Side-chain replacements in a minibinder against ribonuclease H from Tieghemiomyces parasiticus

The starting design is an 89-residue helical minibinder. It meets the ribonuclease mainly through the end of its second helix, the acidic loop that follows, and the start of its third helix. Every structure and effect described here is predicted, and none rests on a binding measurement.

Target: MGNTKGYYRPRALTSAPKTLQVVYTDGMALRNGQADASGGVGVYFGPGDSRNISEPLKGARQTNQRAGLEAIKRAVESTPRNVPLRVRTDSSYAVGGLSDWGDRWESNGWTNSRGQPVANKDLFKEIGGLVKERTAPTTFEHVYAHRGSYGNQQAGNLARRGA

Starting design: MDKERYKEMFKEKSEEDVLEFLKQEFEDVDDDEMLIKLLKDFLIVFFNFSSEEADKFLKENIKEKTLDEIFKEMVKEYRKRKEEFKKLR

In silico complex, binder last:
């Protein structure tokens, strides 16, 4: 959590901070009765960017929440560590977990209010670890999907294709 | 999630289709503090509740009802408020 809201503080680095990278992410799980294709991961860096991702969600648990978190993980992994990063998602769940509740869960052993492991703690922990390894700021921003949001629309299209 | 898709779902889908959609959107939300916050945000953004109305709704329902029952109450409140606005025109 600290790295997700912290300001970049230059240290004895070899280069100055780079221009902010905005990345749009989306994930979805389709419950359409197709056994082979259920969830998709979409990451949109920009038109024709070789880092754009459209892939199936891997693993046994196929939920919108896992797909959304996986998309965020991939966006962080695909952005150089020294580039300031703003990840945009329409998942209030993901932003809340990464920005608001992550520190409390980390301090209590990733335990929810009922004494059970927080769902998707594996992905929350992985994303947190990736952010901590970065040398530039990382923020997670909730955006509402609507017709005028080109970047979010593109991430959604990529997620649907990946499913 | 697509806010316009939420609005289309309520206008064009059966109550049961909308409830299944909501179940999927909250499927992995298993921390009570997080659940309350996300339900509140949803009520405000998509159902036009004020913050105070959302707090009251959640206080009255969160302890006494299953999540599915809460979703049904949310749809009832939205329809009631929508009908009241039509009468004022």
């Amino acid at each position: 959590m600290g790295n997700t809201k912290g300001y970049y503080r230059p240290r004895a680095l070899t280069s100055a901070p780079k221009t902010l990278q905005v990345v749009y992410t989306d994930g979805m799980a389709l419950r359409n009765g197709q056994a082979d294709a259920s969830g998709g991961v979409g990451v949109y860096f920009g038109p024709g960017d070789s880092r754009n991702i459209s892939e199936p969600l891997k693993g046994a648990r196929q939920t919108n929440q896992r797909a959304g978190l996986e998309a965020i993980k991939r966006a962080v992994e695909s952005t150089p560590r020294n580039v300031p990063l703003r990840v945009r998602t329409d998942s209030s769940y993901a932003v809340g977990g990464l920005s608001d509740w992550g520190d409390r869960w980390e301090s209590n052993g990733w335990t929810n209010s009922r004494g059970q492991p927080v769902a998707n703690k594996d992905l929350f922990k992985e994303i947190g670890g990736l952010v901590k390894e970065r040398t530039a700021p990382t923020t997670f921003e909730h955006v509402y999907a609507h017709r005028g949001s080109y970047g979010n629309q593109q991430a959604g299209n990529l997620a649907r294709r990946g499913a | 999630m697509d806010k316009e898709r939420y609005k289309e779902m309520f206008k064009e889908k059966s109550e049961e289709d909308v409830l299944e959609f909501l179940k999927q959107e909250f499927e992995d939300v298993d921390d009570d503090e997080m659940l309350i916050k996300l339900l509140k945000d949803f009520l405000i953004v998509f159902f036009n509740f004020s913050s105070e109305e959302a707090d009251k709704f959640l206080k009255e329902n969160i302890k006494e009802k299953t999540l599915d029952e809460i979703f049904k109450e949310m749809v009832k409140e939205y329809r009631k408020r929508k009908e009241e606005f039509k009468k004022l025109r």

Binder residues E27, D28, D32 and E33 form salt bridges with the target's R31, R61, R114 and R104, respectively. Binder V29, M34, K37 and L38 lie against an aromatic patch made of target Y93, W101 and W105. Each design below is compared with the template, the best design up to that point.

D31Q gives a far poorer predicted binder than the starting design. Binder D31, in the loop, hydrogen-bonds to target W105 and rests against it and N112. The variant has no reliable pose, so its contacts are unknown, but a longer, neutral side chain may fit this spot badly.

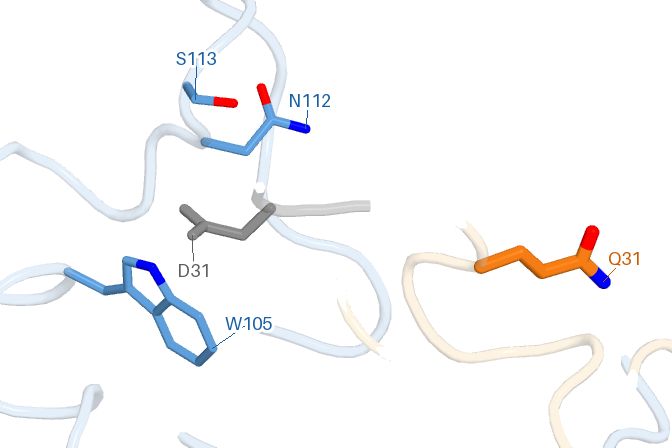
D31Q laid onto the template's pose near target W105, N112 and S113, with the old side chain gray, the new one orange and target residues blue. Here and below, any dashes link polar atoms that lie close in one sampled model; the description keeps to bonds found in a majority of the models.

E33K+L38E scores far below the template and cannot be docked with confidence. Both positions are in the third helix. Lysine puts a positive charge where the binder paired with target R104, and glutamate puts a negative one where leucine lay against target S92 and Y93. Either could be responsible.

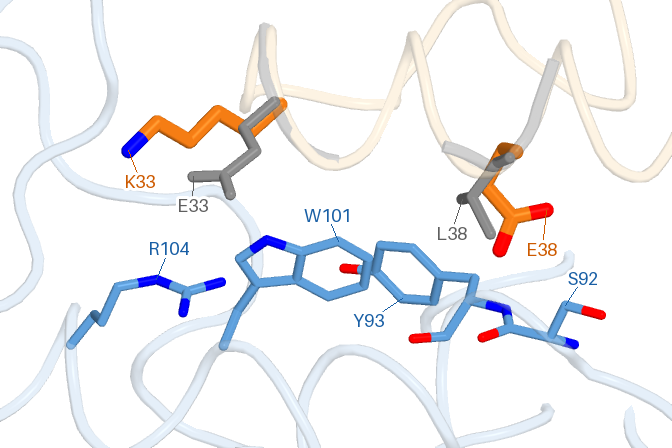
E33K+L38E laid onto the template's pose beside target S92, Y93, W101 and R104.

D2W leaves predicted affinity about the same. Near the binder's N-terminus, aspartate touches target A145, while tryptophan finds no lasting partner. That contact appears dispensable, and the template stays.

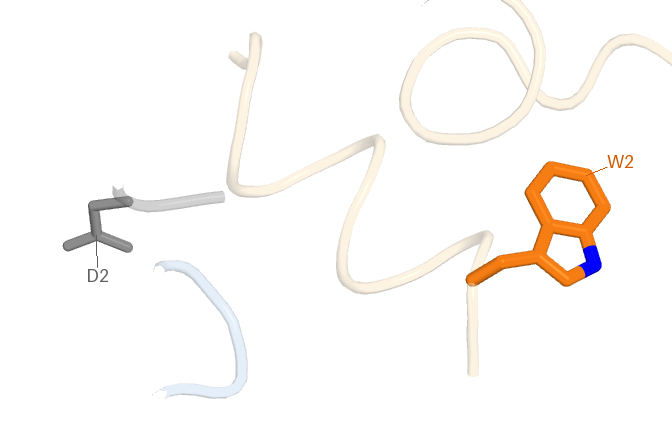
D2W with the old binder laid onto the new pose, and no target residue near enough to draw.

With F26Y+V29T, predicted affinity is far lower. Binder F26, in the second helix, only grazes target Q65, while loop residue V29 sits against target Y93. No dependable pose emerges. Each replacement introduces a hydroxyl into a nonpolar side chain, which could be costly if buried without a partner.

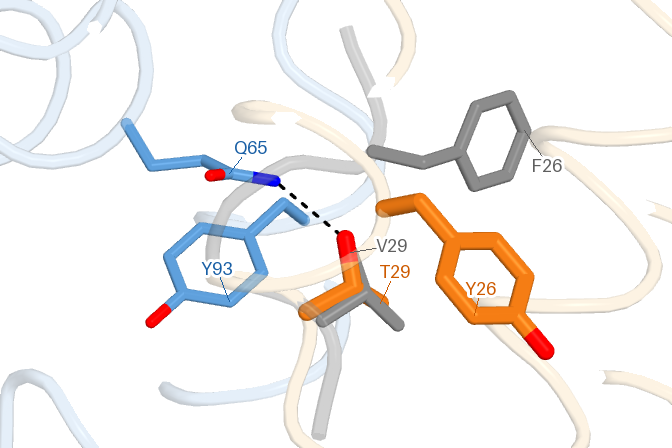
F26Y+V29T with target Q65 and Y93.

D30I+K37P is a much poorer predicted binder. In the loop, binder D30 hydrogen-bonds to target N112 and the backbone of A119, and K37 lies along target W101. Isoleucine cannot make side-chain hydrogen bonds, and proline tends to break a helix. The variant's placement is uncertain, and the two effects cannot be separated.

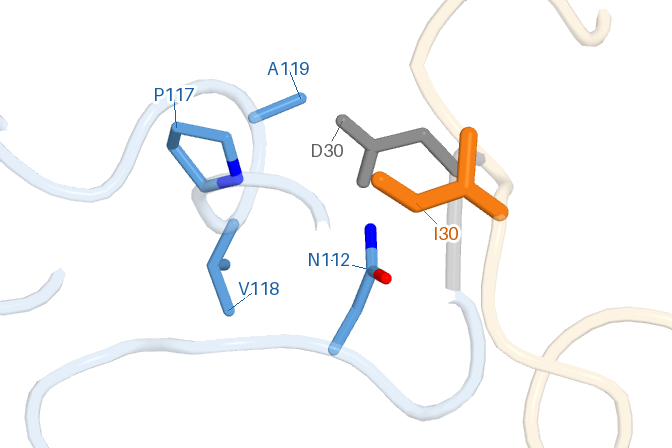
D30I with target N112, P117, V118 and A119.

M1Q+E27F scores above the template and takes its place. Binder M1 only brushed target D90 and A145, and glutamine holds no steady contact. In the loop, F27 gives up glutamate's salt bridge to target R31, but spreads across target G33, T63 and Q65 and hydrogen-bonds to Q65 through its backbone. The pose shifts: binder M9 reaches target H146, Q24 bonds to target N64, and L38 leaves target Y93, among other changes. A flat ring plausibly suits the surface around a glycine, although both replacements arrive together and neither can claim the gain alone.

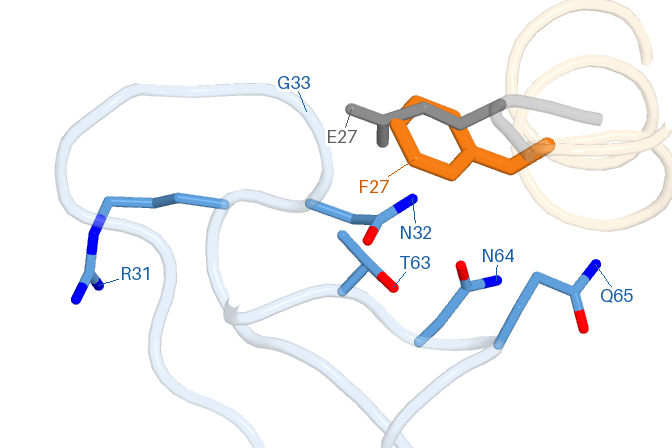
E27F with target R31, N32, G33, T63, N64 and Q65.

F26V drops predicted affinity far below that of the new template, leaving no trustworthy pose. Since binder F26 hardly meets target Q65, interface contacts do not explain this. The ring may instead support the binder's own fold next to the loop.

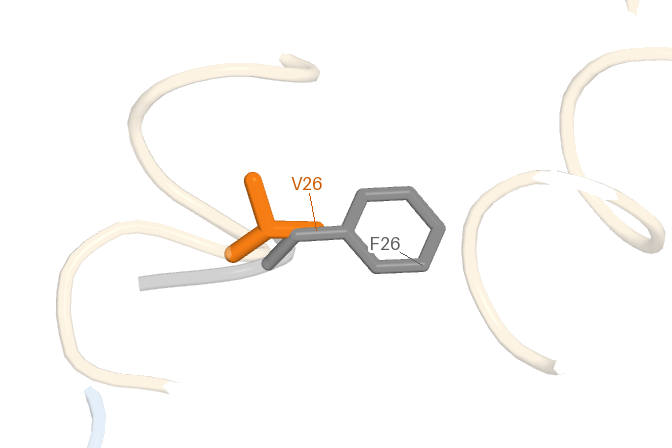
F26V, with no target residue close enough to be shown.

D30E+D31N also scores far lower. These loop aspartates hydrogen-bond to target N112, A119 and W105. One replacement adds length and the other removes charge, and the model no longer settles on a pose. Even conservative changes may upset this stretch, though the share of each is unknown.

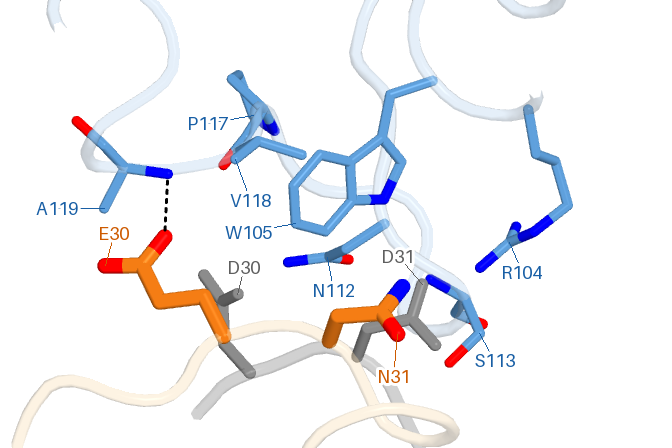
D30E+D31N with target R104, W105, N112, S113, P117, V118 and A119.

Y6S is a better predicted binder and becomes the template, which now carries M1Q+Y6S+E27F. In the first helix, tyrosine lay against target Y144. Serine has no steady target contact, and binder M9 loses its contact with target H146. These losses do not explain the gain, though a smaller side chain might let the helix settle more comfortably.

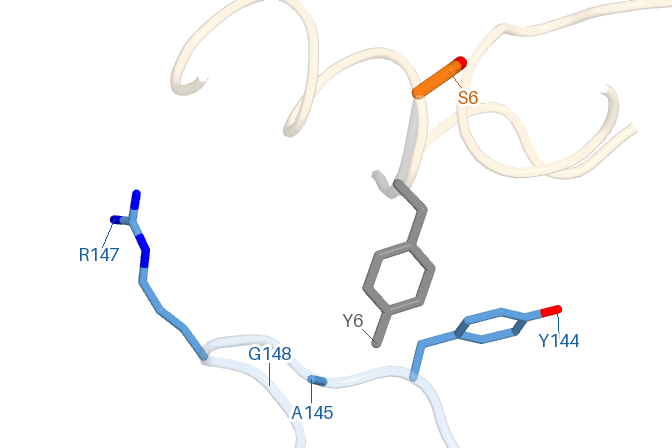
Y6S with target Y144, A145, R147 and G148.

Predicted affinity is much lower with D32N. At the start of the third helix, binder D32 forms a salt bridge with target R114 and hydrogen-bonds to target S113 through both side chain and backbone. Asparagine keeps the backbone bond and hydrogen-bonds to R114, but loses the salt bridge and the side-chain bond to S113. As the two residues are nearly the same shape, the charge is probably what matters.

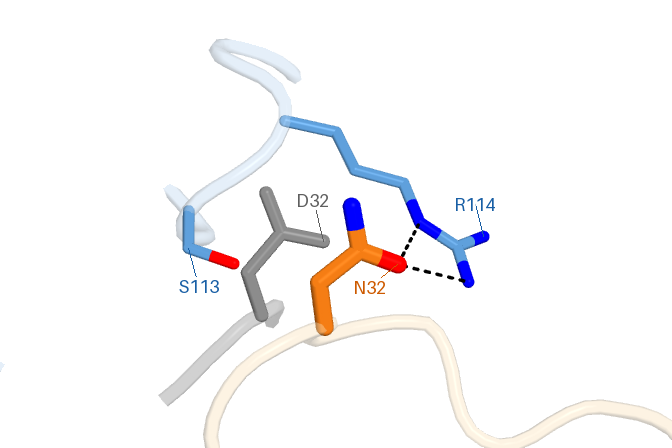
D32N with target S113 and R114.

F27G+D28E scores well below the template, by a large margin. Glycine abandons the contacts with target G33, T63 and Q65. Binder D28 touched target Q65 and A119 and hydrogen-bonded to N120, whereas glutamate makes only a backbone bond to Q65. The pose shifts, and binder Q24 loses its backbone bonds to target N64 and Q65. The entrance to the loop seems to lose its seating, through either replacement or both.

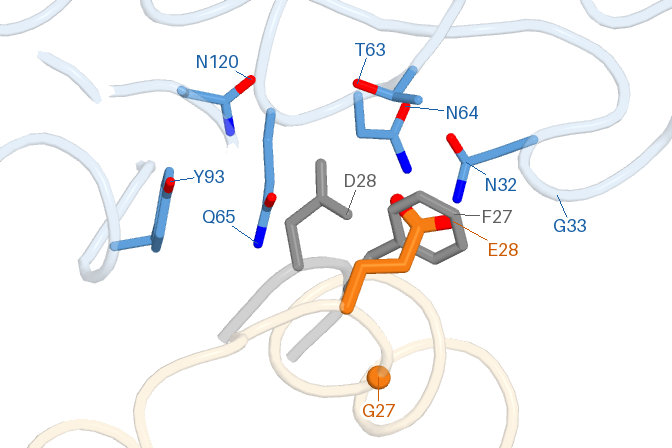
F27G+D28E with target N32, G33, T63, N64, Q65, Y93 and N120.

F27Q+E33Q makes a far poorer predicted binder. Binder Q27 keeps the T63 contact and the backbone bond to Q65 on the target and adds a hydrogen bond to N32, but no longer covers G33 or Q65. Binder Q33 reduces the salt bridge with target R104 to a hydrogen bond. Although binder D31 now pairs with R104, the new polar contacts apparently do not make up for the ring and charge removed.

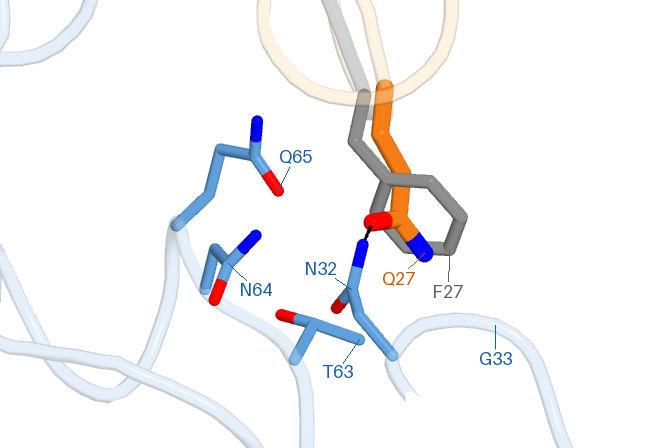
F27Q with target N32, G33, T63, N64 and Q65.

R5T scores below the template, a plain but smaller loss. In the first helix, arginine lies against target Y144, while threonine touches target H146 instead. The long arginine side chain may be the better partner for a tyrosine ring, and threonine is also less favorable in a helix.

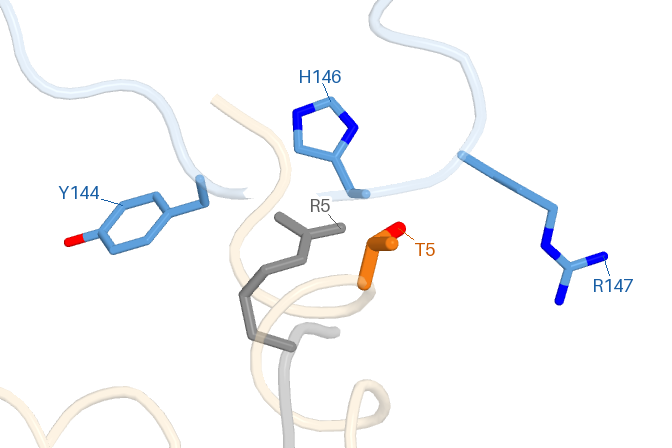
R5T with target Y144, H146 and R147.

D30N lowers predicted affinity sharply. Asparagine keeps the binder's backbone bond to target N112 and the bond to the A119 backbone, and adds contacts with target P117 and V118. However, the side-chain bond to N112 goes, as does binder Q24's backbone bond to target Q65. This suggests that the target loop prefers a carboxylate here, with both oxygens able to accept hydrogen bonds.

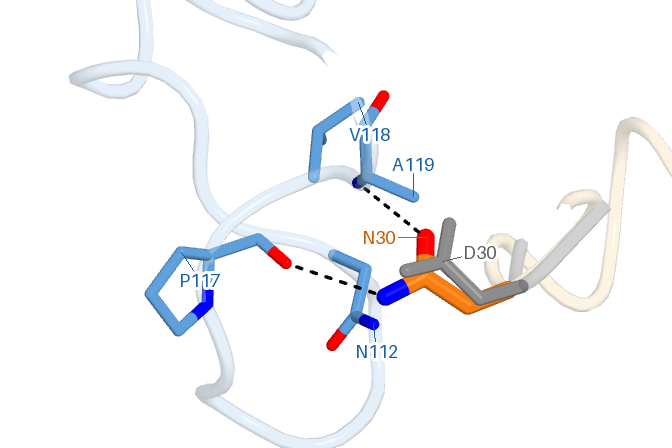
D30N with target N112, P117, V118 and A119.

F26V+L38K is a far poorer predicted binder, with no confident placement. Lysine brings a charge to where binder L38 rests on target S92. Because F26V alone already causes a large loss, this design says little about position 38.

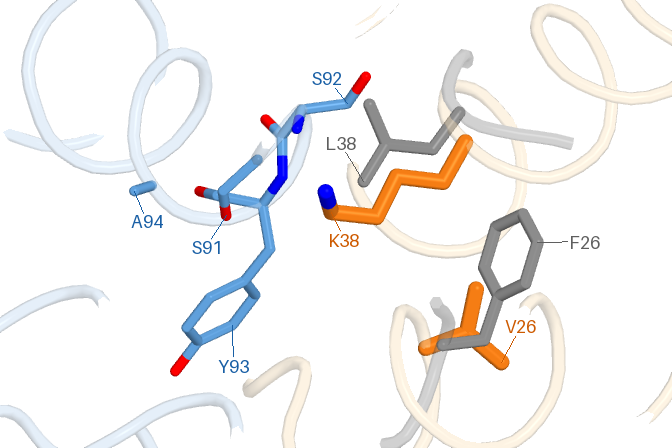
F26V+L38K laid onto the template's pose near target S91, S92, Y93 and A94.

F27N scores far below the template. Asparagine keeps none of the ring's contacts with target G33, T63 and Q65. Binder Q24 and E25 lose their backbone bonds to target Q65, while E25 bonds to target S92 and D28 to target N32. This single replacement shows that position 27 matters on its own, probably because the ring helps hold the neighboring backbone against the target.

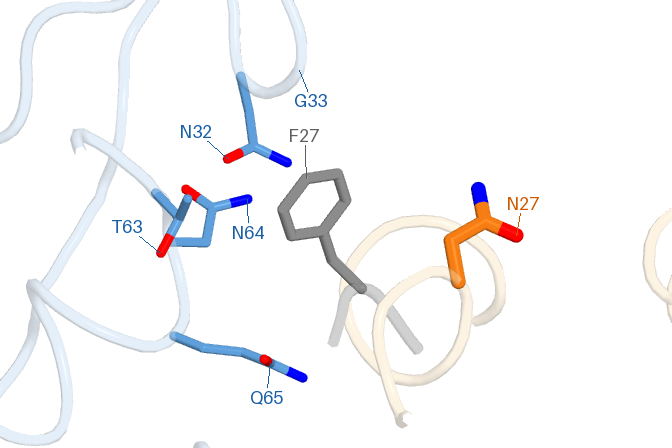
F27N with target N32, G33, T63, N64 and Q65.

For D30E+M34L, predicted affinity is far lower, and the binder adopts a different pose. Binder E30 leaves target A119 for W101, W105 and S113 and forms a salt bridge with R104. In the third helix, M34 reached target Y93, G96, W101 and W105, whereas leucine touches only S92 and W101. Flexible methionine may fit the aromatic patch better, but the loss could equally come from lengthening residue 30.

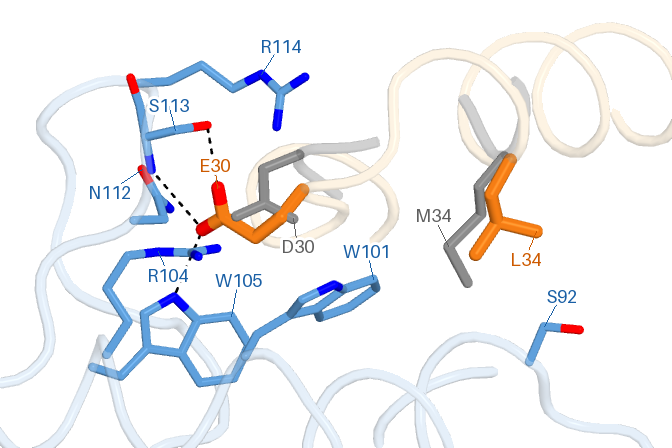
D30E+M34L with the old binder laid onto the new pose, beside target S92, W101, R104, W105, N112, S113 and R114.

The best design overall is M1Q+Y6S+E27F, a far better predicted binder than the start, with a confidently modelled interface.

Final design: QDKERSKEMFKEKSEEDVLEFLKQEFFDVDDDEMLIKLLKDFLIVFFNFSSEEADKFLKENIKEKTLDEIFKEMVKEYRKRKEEFKKLR

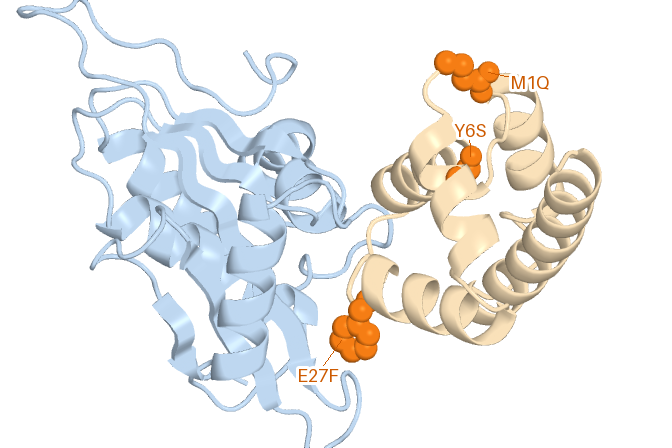
The final complex, with the target pale blue, the binder pale orange and the side chains that differ from the start as orange spheres.

The predictions favor a binder whose interface centers on residues 24 to 34. They favor phenylalanine at 27 over target G33, T63 and Q65, and aspartates at 30, 31 and 32 facing target N112, W105 and R114, respectively. F26 is best kept despite its slight contact. Binder D28 by target N120, E33 by target R104, and nonpolar V29, M34 and L38 around the aromatic patch also look worth keeping, though they were changed only in pairs. In the first helix, the predictions prefer arginine at 5 against target Y144 and serine over tyrosine at 6, while position 2 appears tolerant. They disfavor neutralizing or lengthening the aspartates at 30 to 32, shrinking F26, and trading the ring at 27 for a small or polar side chain.